Designing a helical minibinder for a tetratricopeptide repeat protein

This site poses a mixed chemical problem: exposed aromatic and small nonpolar residues lie between a largely basic patch and an acidic one. A binder has to cover the greasy middle while accommodating the charges on either side. The target is a tetratricopeptide repeat protein from Bacteroidota, possibly a single domain of it, and the binder is an 84-residue helical miniprotein.

Target sequence: MPTEDYLLKYLEKLSRVIAAMLGFRDSGFPEDALKMADGTYRELLNVDLKELTVEPTEKFSETIRKANYSASILDLLVQLTYETANAFEQNRQSAEAHSFYRKTLELYRLLNEKDKTFSFEREMRIGEINEKLL

Starting design: SEFERASRELLARSLPLLRKLFRAHFPDGPEADVERLLARFRAEAERIRERYGGPDQIARLEEAHRELLLRVYHELEEARDRAQ

The two are predicted to dock like this:
């Protein structure tokens, strides 16, 4: 039984959850996007959303570095964390949104260490997030 | 009425979302299957509207409507898993 087939199916499921979160947020349902995020972080990191919100960015970064995720998983984590921040912002939870925007920037830093390929979209998103943190 | 307007607005927002969710799970699925999903959702949303009918029930309408959306999402996940 190839374990890599299971891992590929999990990556596809994670991608679908992220797309669903975006859809819920765009349709005016940020609370439900946050429920999806909570379930996803529990499954992936064994931490709930409330716990992750208050975790310092440095400790979060250490946890992710120790897990040694592939660039593919890191990219999905970036997208998940970015959409979580956007959902908090739309739900008028600015402090929580900022916590997740800072974590998104840190995930980008880790991703850029693993994947040296230039991405205009990535750089644009980083710039947008830095603007939100001003 | 305010309740009926809220019900219509929830539905109007939900139907495009459901189409997106369906395509995220079944990119090549036939349009007939999308139409069947949307028709089912409309029927269930109508039952929610009938259950909570009244101007003081908009928050309960919204909550039940959102719960229905999440149930449909989970059903799409299960259907995708069975297809694989």
């Amino acid at each position: 039984m190839p374990t890599e087939d299971y891992l590929l199916k999990y990556l596809e499921k994670l991608s679908r959850v992220i797309a669903a979160m975006l859809g819920f947020r765009d349709s005016g349902f940020p609370e439900d996007a946050l429920k999806m995020a909570d379930g996803t972080y529990r499954e992936l990191l064994n931490v709930d959303l409330k716990e992750l919100t208050v975790e310092p960015t440095e400790k979060f970064s250490e946890t992710i570095r120790k897990a040694n995720y592939s660039a593919s998983i890191l990219d999905l984590l970036v997208q998940l964390t970015y959409e979580t921040a956007n959902a908090f912002e739309q739900n008028r939870q600015s402090a929580e949104a900022h916590s997740f925007y800072r974590k998104t920037l840190e995930l980008y830093r880790l991703l850029n260490e693993k994947d040296k390929t230039f991405s205009f979209e990535r750089e644009m998103r980083i710039g947008e997030i830095n603007e939100k943190l001003l | 009425s305010e309740f009926e307007r809220a019900s219509r607005e929830l539905l109007a927002r939900s139907l495009p979302l459901l189409r997106k969710l369906f395509r995220a799970h079944f990119p090549d699925g036939p349009e007939a299957d999308v139409e069947r999903l949307l028709a089912r959702f409309r029927a269930e949303a109508e039952r929610i509207r009938e259950r909570y009918g009244g101007p003081d029930q908009i928050a309960r309408l919204e909550e039940a409507h959102r719960e229905l959306l999440l149930r449909v999402y989970h059903e799409l996940e299960e259907a995708r898993d069975r297809a694989q």

Every structure and binding outcome here is computed, and nothing has been measured. Residues belong to the binder unless labelled as the target's. The binder meets the site with helices 1 and 3. Each candidate is built on, and compared with, the current lead, initially the starting design.

1. R66A+L69Q alters helix 3, where R66 forms salt bridges with target E31 and D32 and lies against target F29, and L69 packs against target F24 and F29. The pair is predicted to be severely damaging. The binder shifts, A66 holds no lasting contact, and Q69 only grazes target F24 and M36. Losing charge pairing and nonpolar cover together is the likely cause.

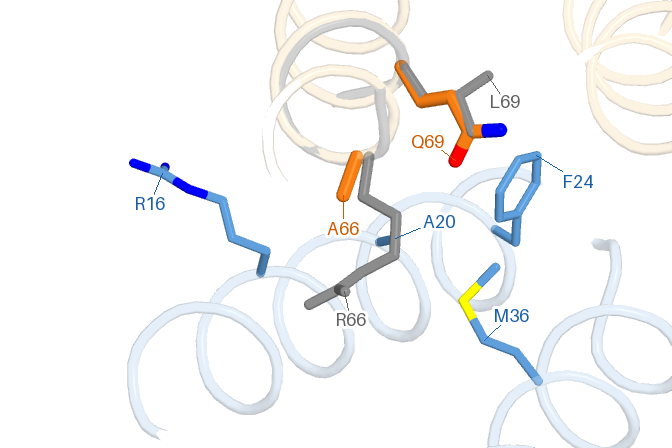
R66A+L69Q near target R16, A20, F24 and M36, with the old binder overlaid on the new pose (old side chains gray, new ones orange, target residues blue). Here and below, any dashes link polar atoms that lie close in one sampled model; only those that persist from model to model count as bonds in the text.

2. L17A+E77H changes a helix 1 leucine nestled among target G23, F24, S27 and F29, and the helix 3 glutamate paired with target R16. The predicted effect is very damaging. No reliable binding arrangement emerges. Alanine probably leaves a gap, and histidine lacks the negative charge that suits arginine.

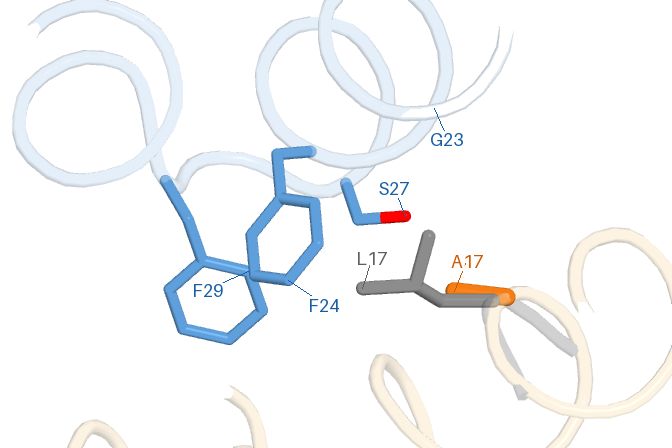
L17A overlaid on the earlier pose, beside target G23, F24, S27 and F29.

3. In R13G+Q84R, the original R13 on helix 1 hydrogen-bonds to the backbone of target S27 and rests on target F29, while the terminal Q84 touches target K9. This candidate is predicted to be highly damaging. Its placement is uncertain. Glycine removes the side chain and can loosen a helix, and R84 may repel the target lysine.

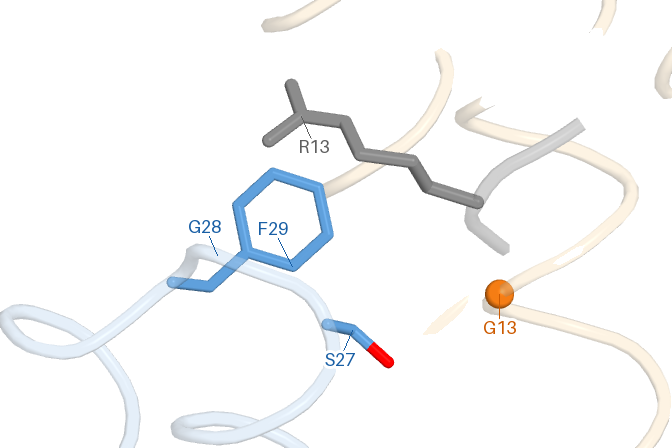
R13G beside target S27, G28 and F29.

4. R13F+E67Q puts a ring in place of that hydrogen-bonding arginine and neutralizes E67, which has no stable target contact. Again the prediction is severely damaging. The complex cannot be modelled with confidence, perhaps because phenylalanine offers the target backbone no hydrogen bond.

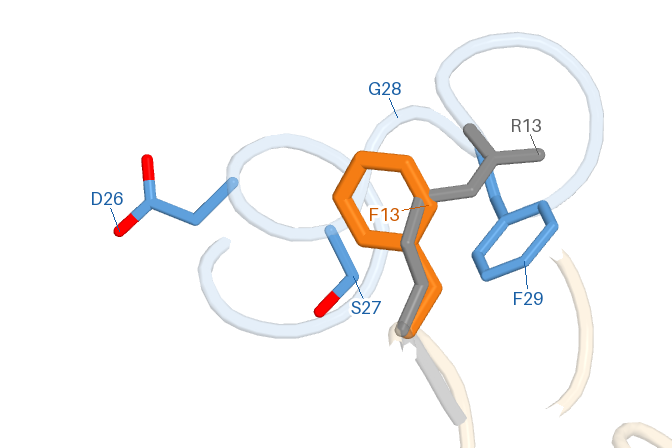
R13F overlaid on the earlier pose, near target D26, S27, G28 and F29.

5. R13L+D81Y replaces the same arginine along with D81, which brushes target R16 from helix 3. Together they are predicted to be strongly damaging. L13 still touches target F29 but makes no hydrogen bond, L10 loses that ring, and Y81 finds no partner. Nonpolar contact alone may be insufficient at position 13.

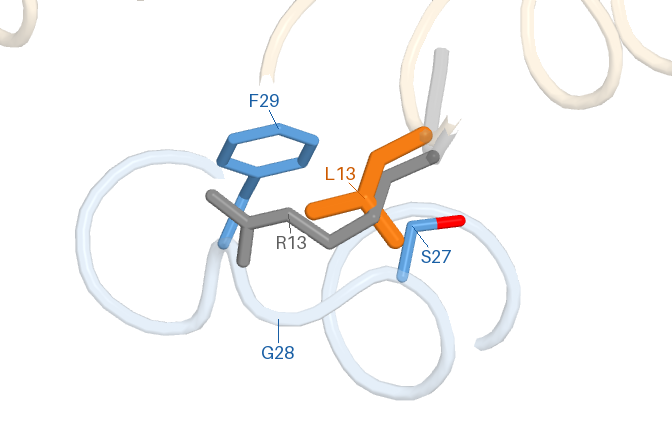
R13L with target S27, G28 and F29.

6. L69W+Y73A enlarges the leucine on target F24 and F29 and trims the helix 3 tyrosine on target A20 and M36. The combination is predicted to be very damaging. No dependable pose results. Tryptophan may crowd the target's rings while alanine uncovers the neighbouring surface.

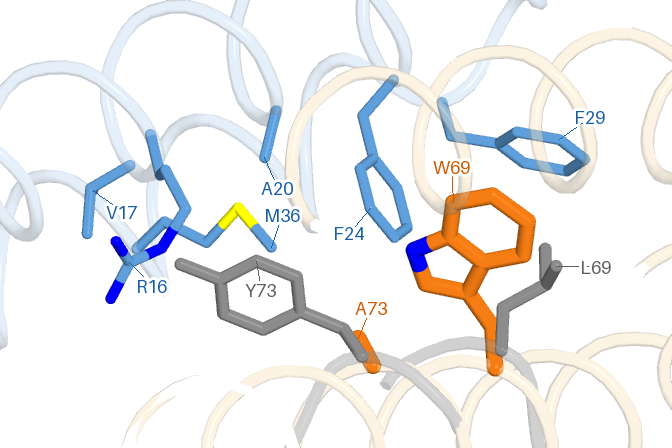
L69W+Y73A overlaid on the earlier pose, facing target A20, F24, F29 and M36.

7. R66L+E77D involves the arginine paired with target E31 and D32 and the glutamate paired with target R16. A heavily damaging effect is predicted. D77 keeps its salt bridge, whereas L66 only packs against target F29 and D32, and both L10 and H25 lose contact. The missing positive charge at 66 is the likelier cause.

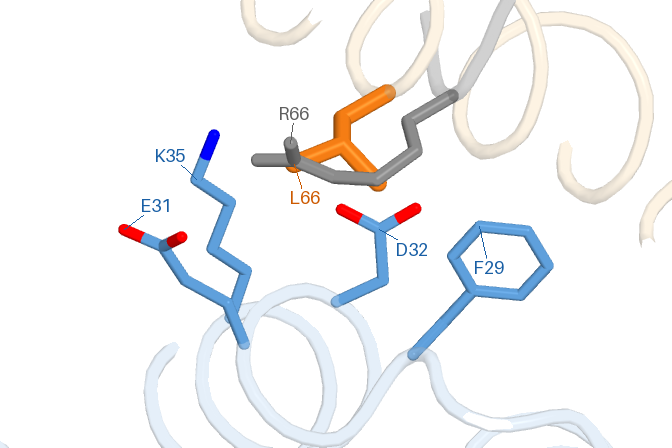
R66L near target F29, E31, D32 and K35.

8. A39E+A83R places charges on helices 2 and 3, replacing alanines with no steady target contact. The pair is predicted to be advantageous and becomes the current lead. Neither new residue engages the target. Elsewhere, H65 reaches target F29, and R66 packs against target E31 but gives up its salt bridge to target D32. H25 leaves target R16, and L70 leaves target F24. These contacts do not readily explain the gain.

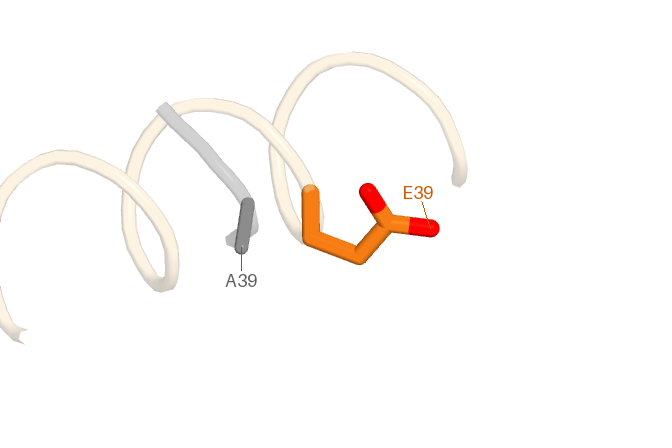
A39E, with no target residue close enough to be drawn.

9. S14T+L21M modifies helix 1, where S14 skims target F29 and L21 sits against target A20 and F24. Though conservative, the substitutions are predicted to be severely damaging. The binder's position becomes uncertain. Branched threonine or flexible methionine may disturb a close fit.

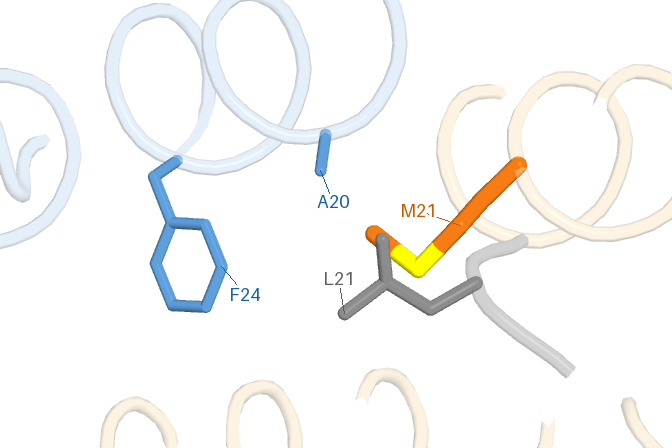
L21M beside target A20 and F24.

10. A32G+L70V changes a helix 2 alanine away from the interface and the helix 3 leucine touching target D32, K35 and M36. The predicted result is damaging, though less dramatically. V70 contacts target F24 and D32 but no longer target K35 or M36, and Y73 slips off target F24. Valine's shorter reach could be responsible, as could glycine weakening helix 2.

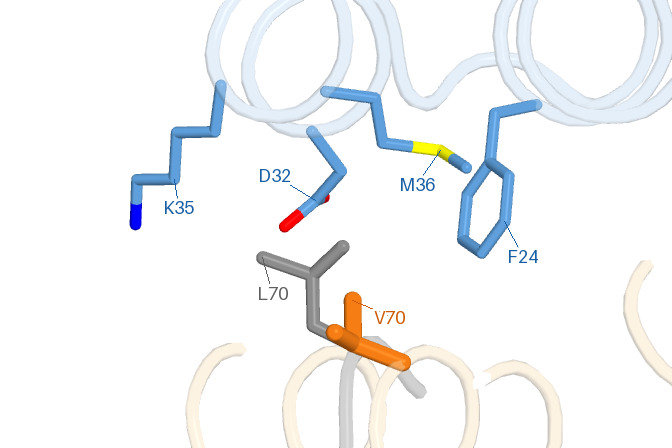
L70V among target F24, D32, K35 and M36.

11. R66Y+L70H replaces the arginine paired with target E31 and the leucine lying on target D32, K35 and M36. This is predicted to be highly damaging. Y66 packs against target F29 and D32 without a salt bridge, H70 disengages, and R13 loses its hydrogen bond to target S27. A polar ring probably replaces leucine poorly here.

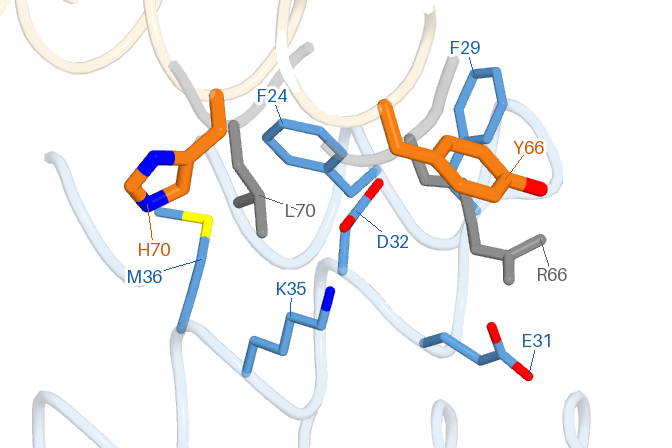
R66Y+L70H facing target F24, F29, E31, D32, K35 and M36.

12. R66Y+D81W makes the same substitution at the arginine beside target E31, now with a change at D81, which has no lasting contact in the current lead. The pair is predicted to be plainly damaging. Y66 touches target F29, E31 and D32, W81 meets target K13, and Q84 hydrogen-bonds to target E12. These additions apparently cannot offset the lost charge. The milder setback than in candidate 11 suggests that L70H was costly there, or that W81 helps here.

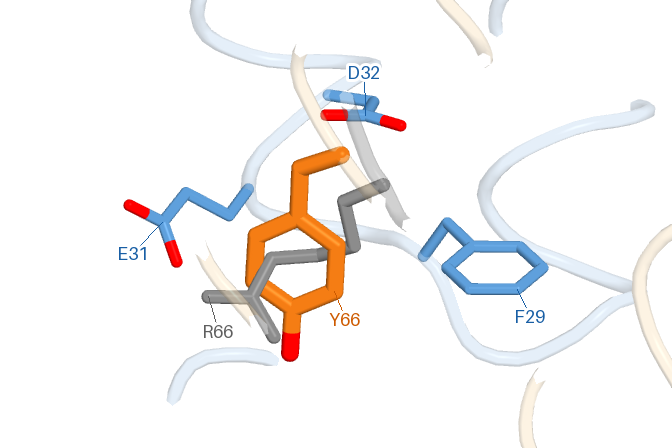
R66Y with target F29, E31 and D32.

13. R13K+R80S exchanges R13, now hydrogen-bonded to the backbone of target S27 and G28, and helix 3's R80, which lies against target R16 despite their like charges. The outcome is predicted to be very damaging. Lysine keeps the contact with target F29 but neither hydrogen bond, and S80 scarcely reaches target R16, although D81 gains a salt bridge there. Arginine's broad guanidinium group may matter more than charge alone.

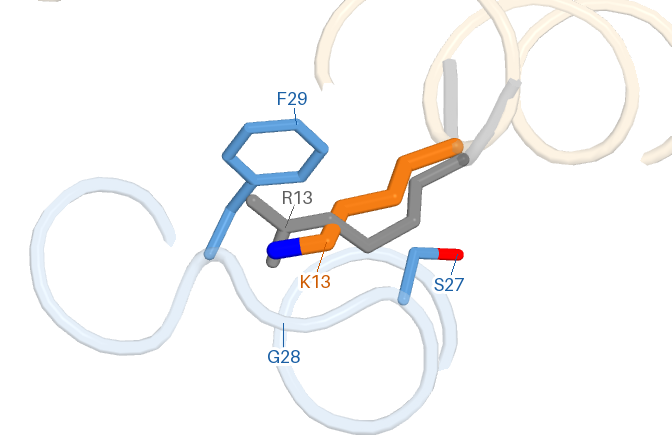
R13K beside target S27, G28 and F29.

14. R13H+L70N alters the arginine at target S27, G28 and F29 and the leucine at target D32, K35 and M36. The prediction is strongly damaging. No trustworthy pose is found. Histidine may be too short to reach the target backbone, and asparagine too polar for the target methionine.

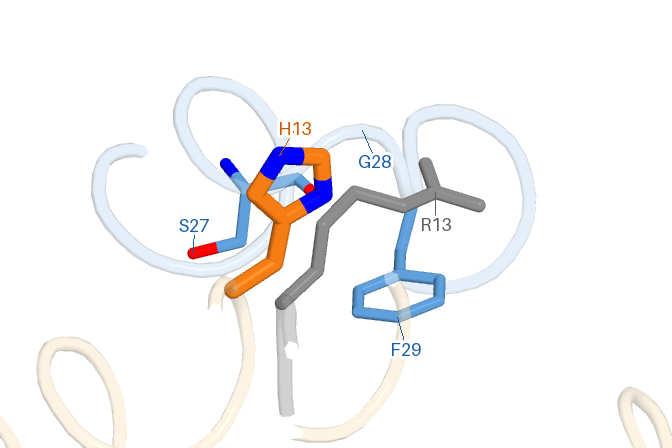
R13H near target S27, G28 and F29.

15. L10M+R66L changes residues that meet target F29 from helices 1 and 3, with R66 also pairing with target E31. The candidate is predicted to be severely damaging. Its placement is unresolved. As in candidate 7, an uncharged leucine probably suits the acidic patch poorly, though M10 may contribute.

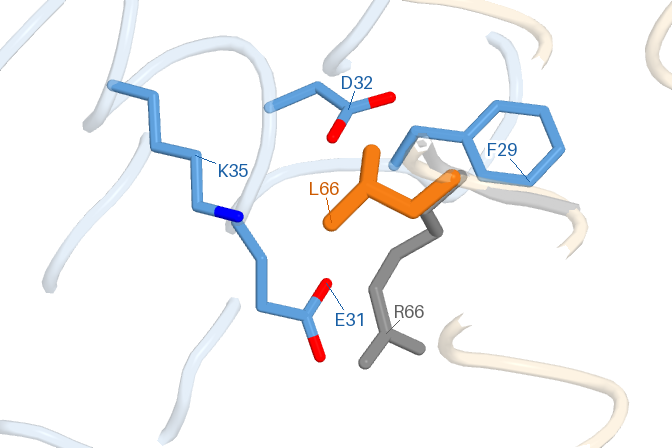
R66L overlaid on the earlier pose, near target F29, E31, D32 and K35.

16. A24I+P55D replaces a helix 1 alanine that just grazes target R16 and a loop proline outside the interface. These substitutions are predicted to be advantageous, and the candidate becomes the current lead. I24 packs against target R16, A19 and A20, K20 reaches target G23, and H25 regains target R16, while H65 leaves target F29. Isoleucine plausibly fills space over the target's small alanines, but D55, despite making no contact, may share the credit.

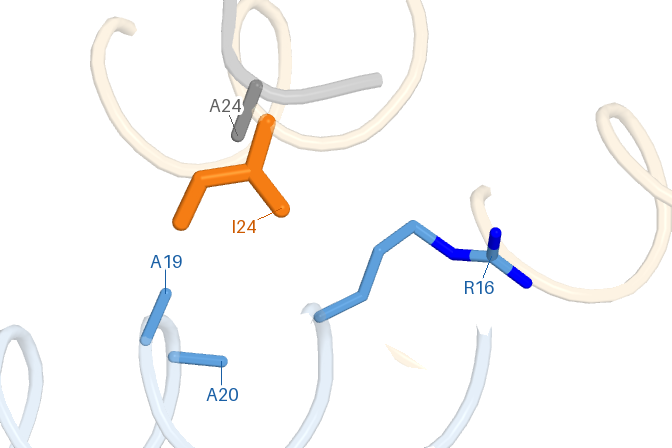
A24I with target R16, A19 and A20.

17. A59P+E77D changes a helix 3 alanine that makes no steady contact and shortens the glutamate paired with target R16. The pair is predicted to be tolerated, with essentially no change, so the current lead stays. D77 forms salt bridges with target K13 and R16, and P59 stays off the target. Either acid seems adequate, which supports R66L as the main problem in candidate 7.

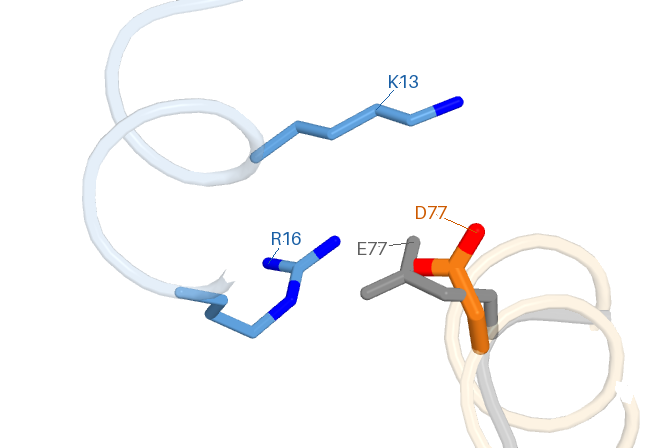
E77D beside target K13 and R16.

The best design overall is candidate 16, carrying A24I+A39E+P55D+A83R. It is predicted to bind better than the starting design, with a confidently modelled interface.

Final design: SEFERASRELLARSLPLLRKLFRIHFPDGPEADVERLLERFRAEAERIRERYGGDDQIARLEEAHRELLLRVYHELEEARDRRQ

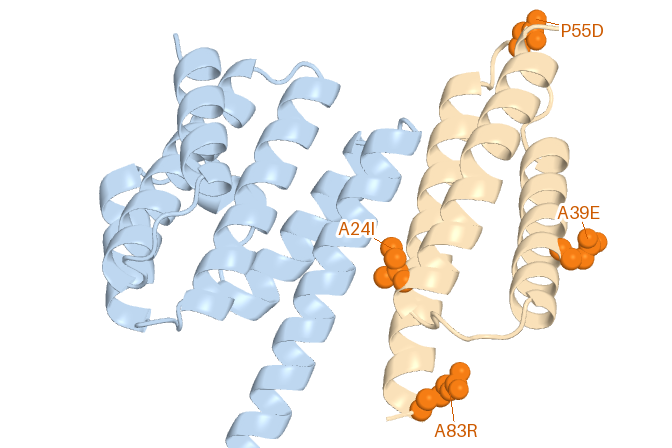
The whole final complex, with the target pale blue, the binder pale orange and side chains that differ from the start as orange spheres.

The predictions favor nonpolar cover over the middle of the site: leucines at 10, 17, 21 and 69 around target F24 and F29, L70 and Y73 at target M36, and isoleucine at 24 over target A19 and A20. At the edges they favor an acid at 77 facing target R16, and arginine at 13, 66 and probably 80. R13 and R66 show only packing in the final model, so their polar bonds may be intermittent, yet every candidate replacing either fares worse. The models argue against shrinking the central side chains, making them polar, or assuming that a similar residue will fit. Because substitutions came in pairs, each single-position preference remains an inference.